Shaping a minibinder against a DUF1508 domain

The minibinder covers one face of a helix, together with neighbouring strand residues, on a DUF1508 domain-containing protein from Bacillales. Along this helix, small alanines and a leucine lie among a histidine and several acidic side chains. The binder lays the strands of its sheet across them, and its second helix approaches the target's strands.

Target sequence: MEGNIQVNGKHYQCECTYDGDSQYNVQVRNGKNVVANYKISAGSEGEVLESAQAHFAADVELGNVKG

Starting binder: SNEVVLSPEDAEKVRELEEELRRIAIENGLTGPNSMSIYVFRFGDAIIFYIQLVFNGNSVQDVVIKREDDDMDDILDRIRETFRKLLERILALN

This is the structural model for those sequences.
């Protein structure tokens, strides 16, 4: 499943792959560059994108990723 | 450093929970000063609780999102459950 998230006015593509047990592997990309990889607990595909956006926003705030 | 984004009452509840979870982390061998952290951020109309465990060179993290209408006690329970899952993950990596 692919989706988009928006953090600080920038759009990032997310590729989400279900990994069983209500967990998703999420790859966040800026263009061709992979900027983050997450394992996210979520009950649905809609929920995983929201969690990925929150996760990436937190990582930007902490200085863990640049975008 | 974390900014204060919670009421004094809710912030106290989070500190108490963090202390509880820190003790559990230590009981499971996560004894470093940064082995368990809870960071609190405002993002739009939501508050994000970012939970991170660090152990033996590995880190795991996840988030709990609180919206305006969410009950804080329910959020604290979700943080506890998220911590449990993260603890299982990081111990399985080692």
């Amino acid at each position: 499943m692919e989706g988009n998230i928006q953090v600080n006015g920038k759009h990032y593509q997310c590729e989400c792959t279900y990994d069983g047990d209500s967990q998703y592997n999420v790859q966040v990309r800026n263009g061709k560059n992979v900027v983050a990889n997450y394992k996210i607990s979520a009950g649905s595909e809609g929920e995983v994108l929201e969690s990925a956006q929150a996760h990436f926003a937190a990582d930007v705030e902490l200085g863990n990723v640049k975008g | 450093s974390n900014e204060v984004v919670l009421s004094p009452e809710d912030a106290e509840k989070v500190r108490e929970l963090e202390e509880e979870l820190r003790r559990i982390a230590i009981e499971n061998g996560l004894t470093g000063p940064n082995s368990m952290s809870i960071y609190v951020f405002r993002f739009g109309d939501a508050i994000i609780f970012y939970i991170q465990l660090v152990f033996n060179g590995n880190s795991v993290q996840d988030v709990v999102i609180k919206r305006e209408d969410d009950d804080m006690d329910d959020i604290l329970d979700r943080i506890r459950e998220t911590f449990r899952k993260l603890l299982e993950r990081i111990l399985a990596l080692n």

Every structure and binding effect described here is computed rather than measured. Each round makes one substitution in the binder and compares the result with the incumbent, the best design so far.

The first round tries V63Y in the binder's third strand, where valine rests against S51, A54 and H55 of the target helix. The modelled interface after V63Y is plausibly far less stable, and the starting design stays. No reliable pose emerges, so the tyrosine's contacts are unknown. A large ring probably cannot fit where sheet and helix come this close.

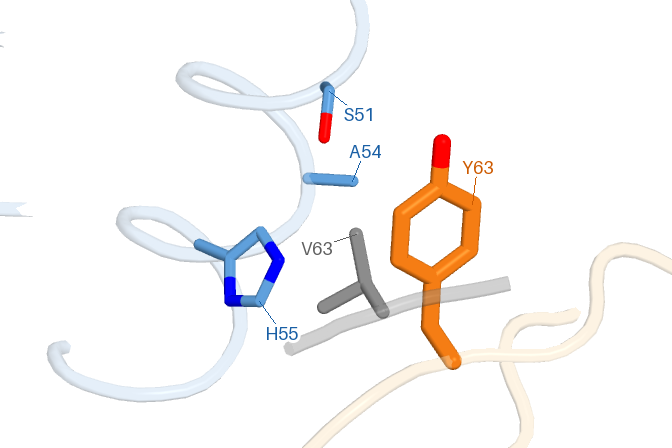
V63Y beside target S51, A54 and H55, with the old side chain in gray, the new one in orange and target residues in blue. Only one of the repeated predictions is pictured each time, with dashes for its possible hydrogen bonds; some don't hold up in repeat predictions, and the text doesn't count them.

F41R changes a first-strand phenylalanine that lies against target A58, E61 and L62. If tested, it is predicted to come out behind the incumbent. The variant cannot be placed on the target with confidence. Although arginine could in principle pair with the target's E61, that seems a poor trade for the ring's nonpolar surface.

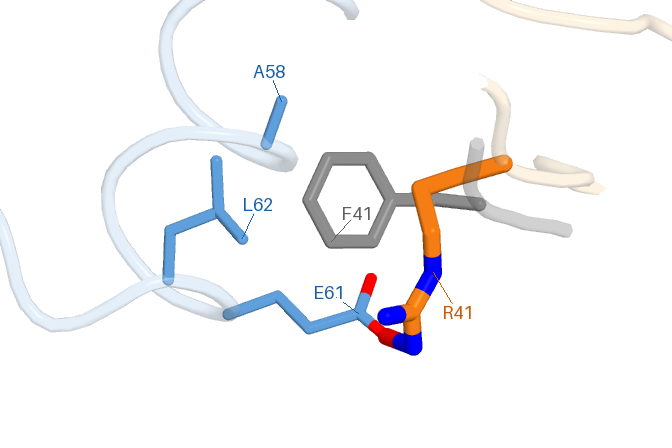
F41R with target A58, E61 and L62.

D62P replaces a third-strand aspartate that only grazes target S41 and H55. Following D62P, the binder is expected to bind less tightly. Its position on the target becomes uncertain. Proline lacks a backbone amide hydrogen and restricts the chain's angles, so it may distort the strand.

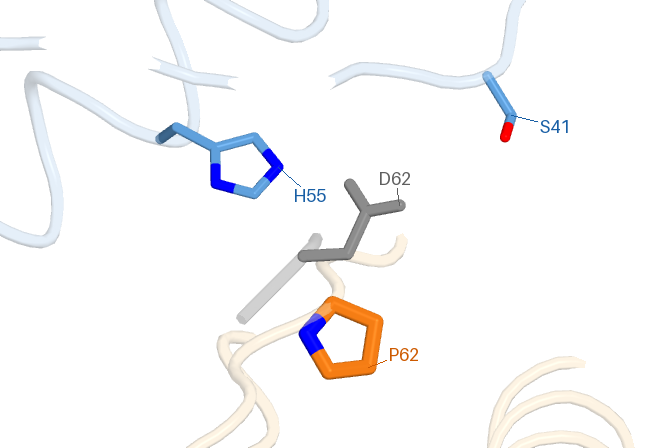
D62P with target S41 and H55.

D62S puts serine in place of the same aspartate, at the fringe of target S41 and H55. The modelled interface is plausibly as stable as before, and the incumbent is kept. Serine retains only a faint contact with target H55. In this design, the aspartate side chain apparently contributes little.

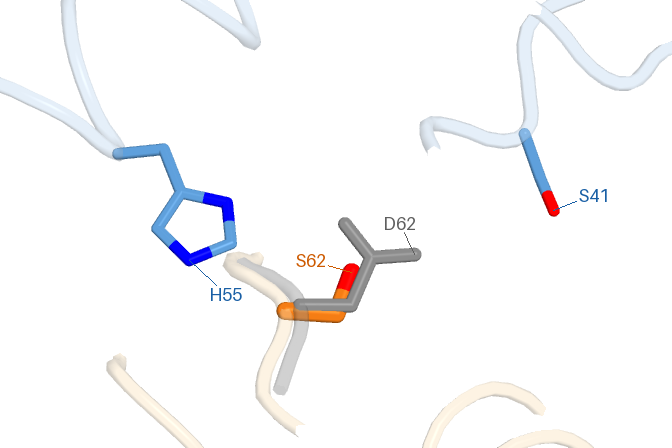
D62S with target S41 and H55.

Y39F removes the hydroxyl from a first-strand tyrosine that has no consistent contact with the target. In a test, it is expected to finish level with the incumbent, so it is not adopted. The phenylalanine does reach target L62, but this added contact brings no clear benefit.

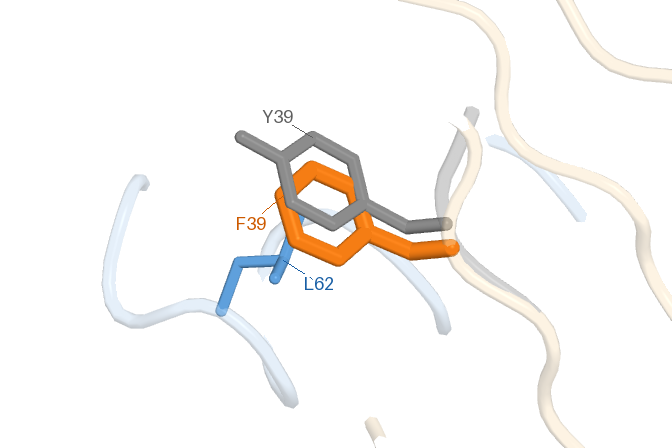
Y39F with target L62.

F41N exchanges the ring lying over target A58, E61 and L62 for a small amide. Following F41N, the binder is predicted to hold the target less tightly. There is no dependable model of its contacts. Since asparagine is neutral, the loss of nonpolar bulk is a likelier problem at this position than charge alone.

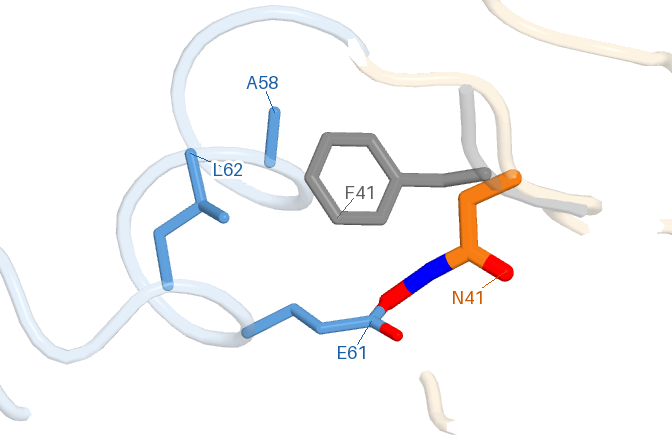
F41N with target A58, E61 and L62.

F41D places an acid at that same site facing target A58, E61 and L62. The computed interface is plausibly less stable, and phenylalanine stays. The pose is again unresolved. Aspartate presumably gives up the same packing and may also be repelled by the target's E61.

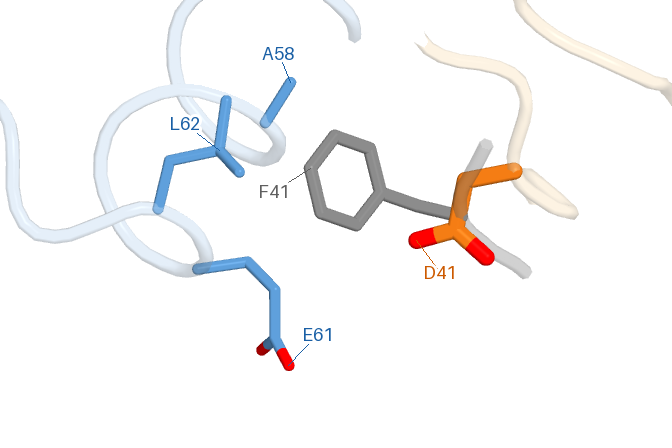
F41D with target A58, E61 and L62.

F43Y adds a hydroxyl to another first-strand ring, which touches target Q53 and A57. If tested, it is predicted to come out level with the incumbent, which is retained. Tyrosine keeps the contact with target A57 and loses the one with Q53. Either aromatic side chain seems adequate here.

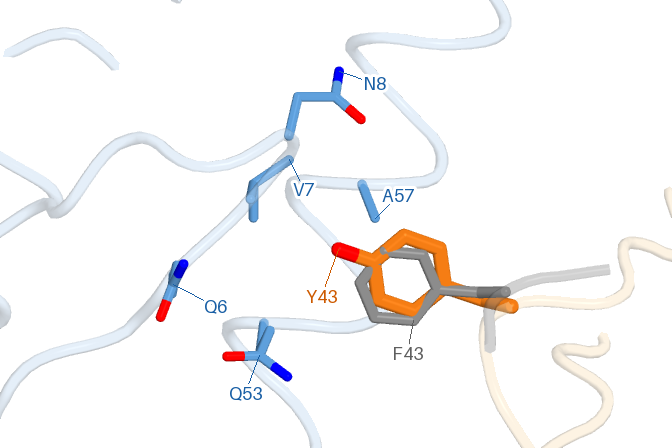
F43Y with target Q6, V7, N8, Q53 and A57.

R67L replaces a binder loop arginine that forms a salt bridge with target E50. Following R67L, weaker binding is expected. The modelling settles on no trustworthy arrangement of the pair. Leucine cannot pair with a carboxylate, so the missing charge is the likely cause.

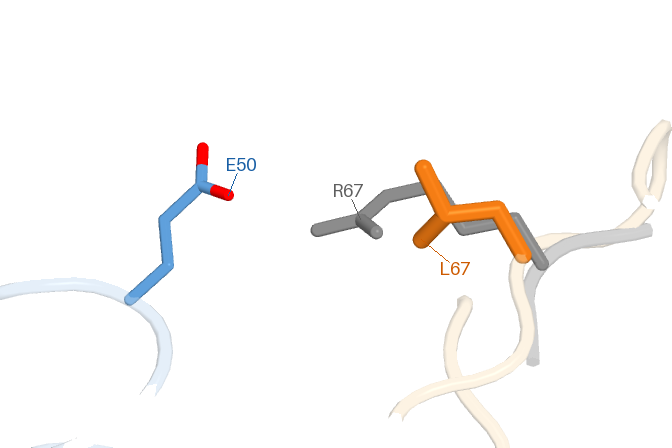
R67L with target E50.

T82V swaps a hydroxyl for a methyl group in the binder's second helix, at a position with no lasting target contact. The modelled interface after T82V is plausibly far more stable, and this variant becomes the incumbent. Valine itself only brushes target S41. Elsewhere, binder D62 now meets target I40 and binder K85 meets target Q23, while binder V63 loses its contact with target A54. The valine's slight contact hardly explains so large a gain. A nonpolar side chain may seat the helix better within the binder and so bring its neighbours up to the target's strands.

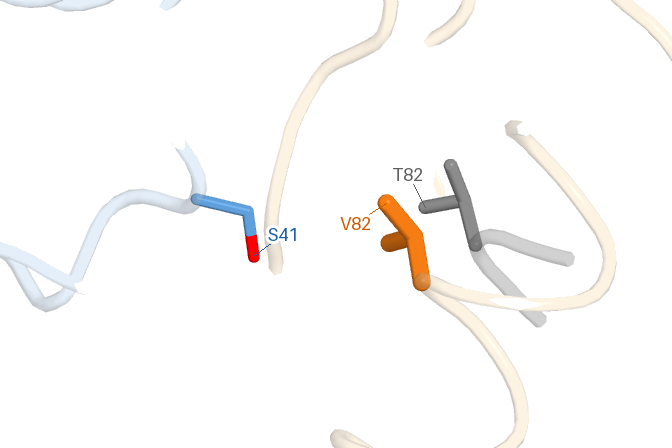
T82V with target S41.

With V82 carried forward, R67Y replaces the arginine that pairs with target E50. If tested, it is expected to fall behind the incumbent. Tyrosine makes a hydrogen bond to the same glutamate, but the salt bridge is gone. Together with the leucine result, this suggests that the positive charge matters.

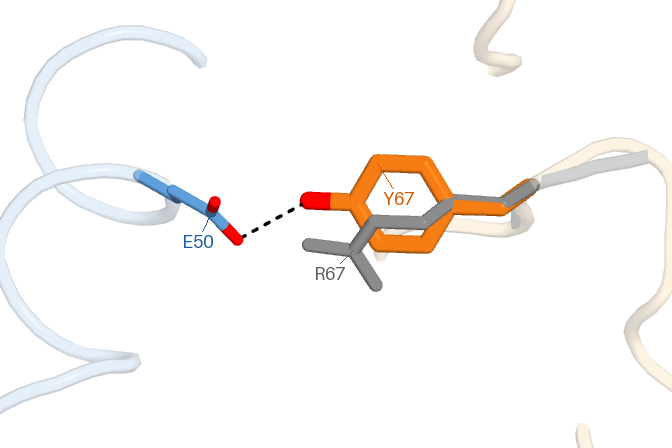
R67Y with target E50.

F41D is now tried in the V82 design, again removing the ring from target A58, E61 and L62. Following this substitution, the binder is predicted to bind far less tightly. No credible pose is found. Whatever V82 contributes, it does not appear to compensate for an acid on this patch.

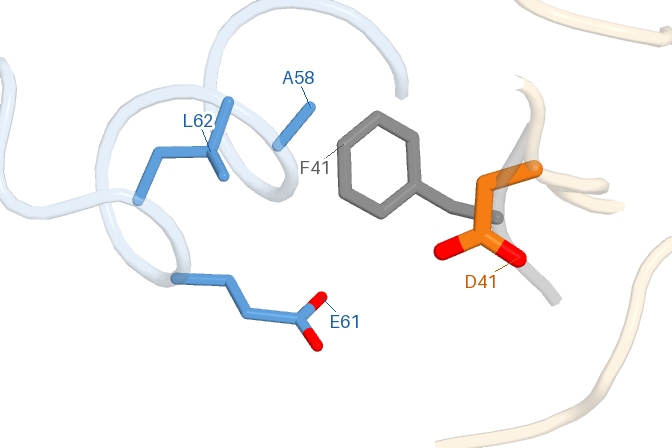
F41D in the V82 design, with target A58, E61 and L62.

Y50R alters a second-strand tyrosine that lies against target H55, A58, D59 and L62 and hydrogen bonds to that aspartate. The computed interface is plausibly much less stable. Arginine forms a salt bridge with target D59 and still touches A58 and L62, but leaves H55. Binder Y39 gains target E61 and L62, and binder F41 trades target L62 for A57. Binder Q61 and D62 lose target H55 and I40, respectively. The new charge pair seems unable to replace a ring that supplies both broad packing and a hydrogen bond.

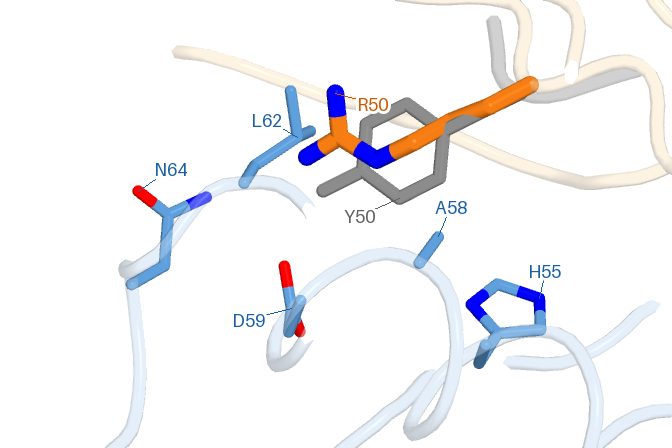
Y50R with target H55, A58, D59, L62 and N64.

F41V puts a smaller nonpolar residue where phenylalanine covers target A58, E61 and L62. In a test, it is predicted to trail the incumbent. Valine touches the same residues, and binder Y39 gains target L62, but binder Q61 loses target H55. Nonpolar character alone therefore seems insufficient, and the ring's size and shape probably count too.

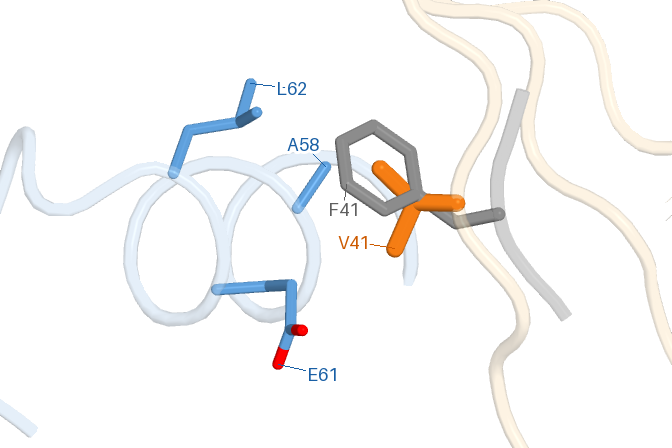
F41V with target A58, E61 and L62.

K85F changes a second-helix lysine that leans on target Q23 and hydrogen bonds to the backbone of target D21. Following K85F, the binder is expected to bind more tightly, and it becomes the incumbent. Phenylalanine gives up the hydrogen bond but stays against target Q23, while binder R78 gains a hydrogen bond to the backbone of target S41. A rigid, flat ring may cover the glutamine better than a flexible lysine does, and the new bond may also help.

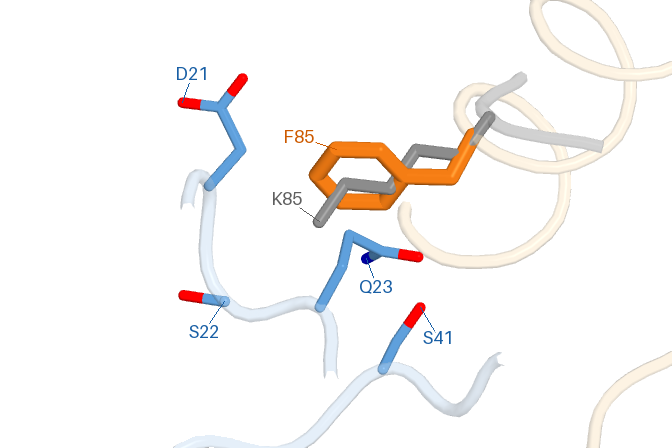
K85F with target D21, S22, Q23 and S41.

In the design carrying V82 and F85, R89L replaces a second-helix arginine that lies alongside target K39. The modelled interface is plausibly far less stable, so arginine stays. Leucine makes no sustained contact with the target. Binder Y50 loses its packing against target H55 and D59, and binder D62 leaves target I40 and hydrogen bonds to target H55. Binder Y39 and V63 gain target L62 and A54, respectively. Although arginine and lysine are both positive, the arginine's reach may help hold the whole binder in register.

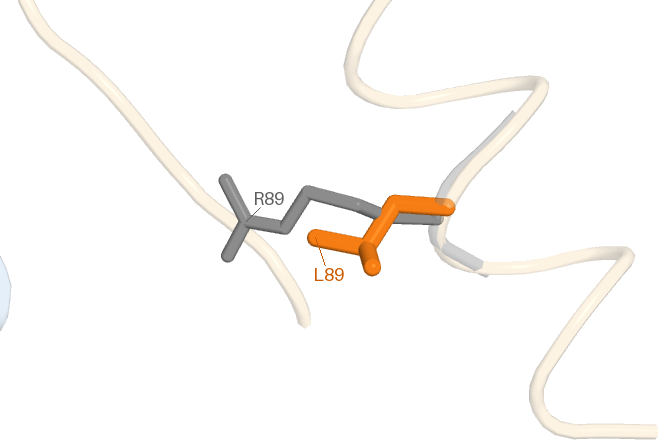
R89L, with the old binder laid onto the new pose and no target residue near enough to draw.

I65V trims one carbon from a third-strand isoleucine touching target E50 and A54. If tested, it is predicted to come out ahead of the incumbent, and it is carried forward with V82 and F85. Valine touches only target E50, so the contacts do not explain the gain. Perhaps the shorter side chain lets the sheet settle more comfortably against the helix.

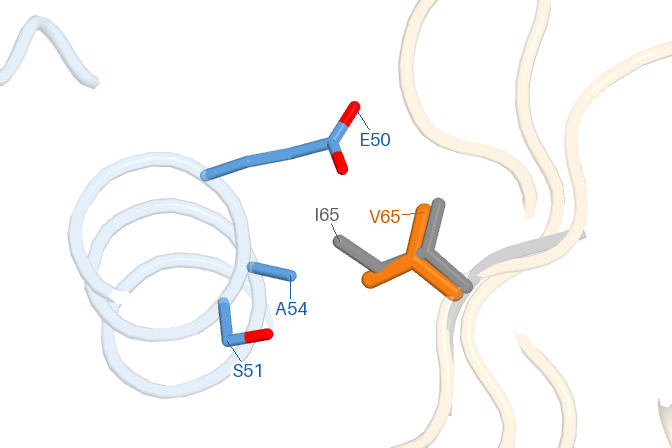
I65V with target E50, S51 and A54.

D62F returns to the third-strand aspartate, which in this incumbent rests against target I40 and hydrogen bonds to both the backbone and side chain of target S41. Following D62F, much weaker binding is predicted. Phenylalanine loses these interactions and merely skims target H55. Binder R89 also stops packing against target K39, although their like charges remain close. The ring cannot accept the aspartate's hydrogen bonds and may be too bulky for the site.

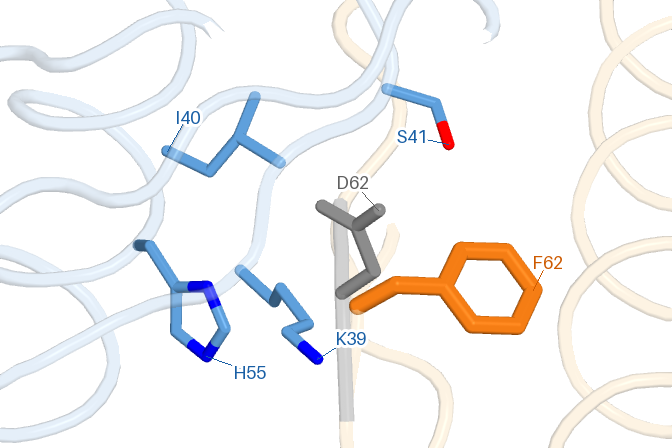
D62F with target K39, I40, S41 and H55.

D62Q offers a longer, neutral polar side chain in place of the aspartate held against target I40 and S41. The computed interface is plausibly far less stable, and the incumbent stands. Glutamine makes only glancing contact with target K39, I40, S41 and H55, and binder R78 loses its hydrogen bond to the backbone of target S41. Serine is tolerated here in the starting design, where the aspartate is hardly engaged. Once the hydrogen bonds form, the short carboxylate appears much harder to replace.

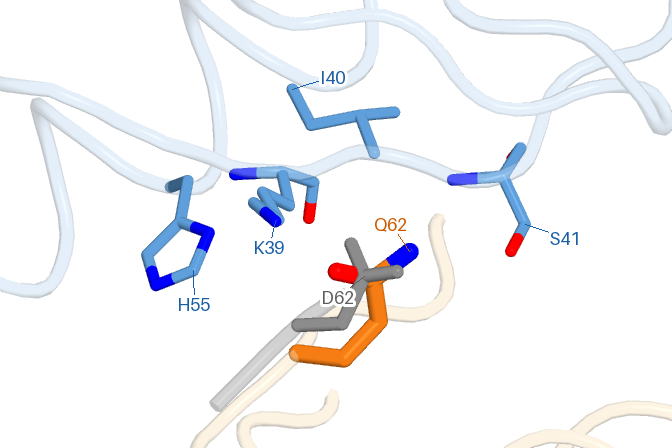
D62Q with target K39, I40, S41 and H55.

The best design overall combines I65V, T82V and K85F. It is predicted to bind far better than the starting design, and its interface is modelled with confidence.

Final binder: SNEVVLSPEDAEKVRELEEELRRIAIENGLTGPNSMSIYVFRFGDAIIFYIQLVFNGNSVQDVVVKREDDDMDDILDRIREVFRFLLERILALN

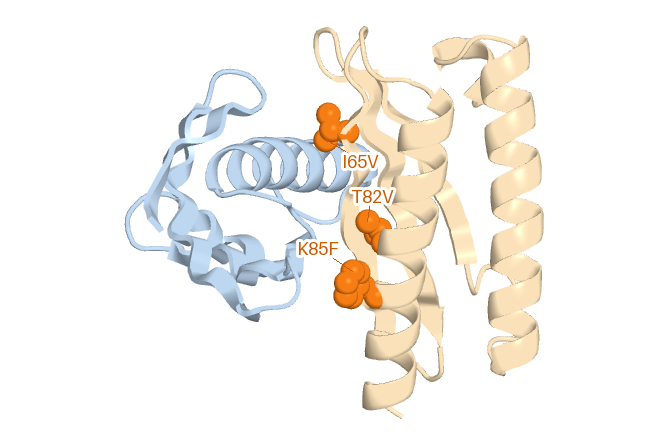
The whole final complex, with the target in pale blue, the binder in pale orange and the side chains that differ from the start as orange spheres.

Against the target helix, the predictions favor aromatic side chains at binder positions 41 and 50. F41 covers target A58, E61 and L62, while Y50 lies over target H55, A58 and L62 and hydrogen bonds to target D59. Binder position 43 accepts phenylalanine or tyrosine near target A57, and binder I48, which is not varied, touches target A54. Compact valines suit binder positions 63 and 65, and arginine at 67 supplies a countercharge for target E50.

At the target's strands, the predictions favor binder D62 hydrogen bonding to target S41, joined by binder R78. In the binder's second helix they favor nonpolar valine at 82, phenylalanine at 85 against target Q23, and the long arginine at 89 beside target K39.

The predictions argue against small or polar residues at binder position 41, arginine at 50, a bulky ring at 63, neutral replacements at 67 and leucine at 89. At binder position 62 they disfavor proline and, once the aspartate is engaged, larger side chains that give up its hydrogen bonds.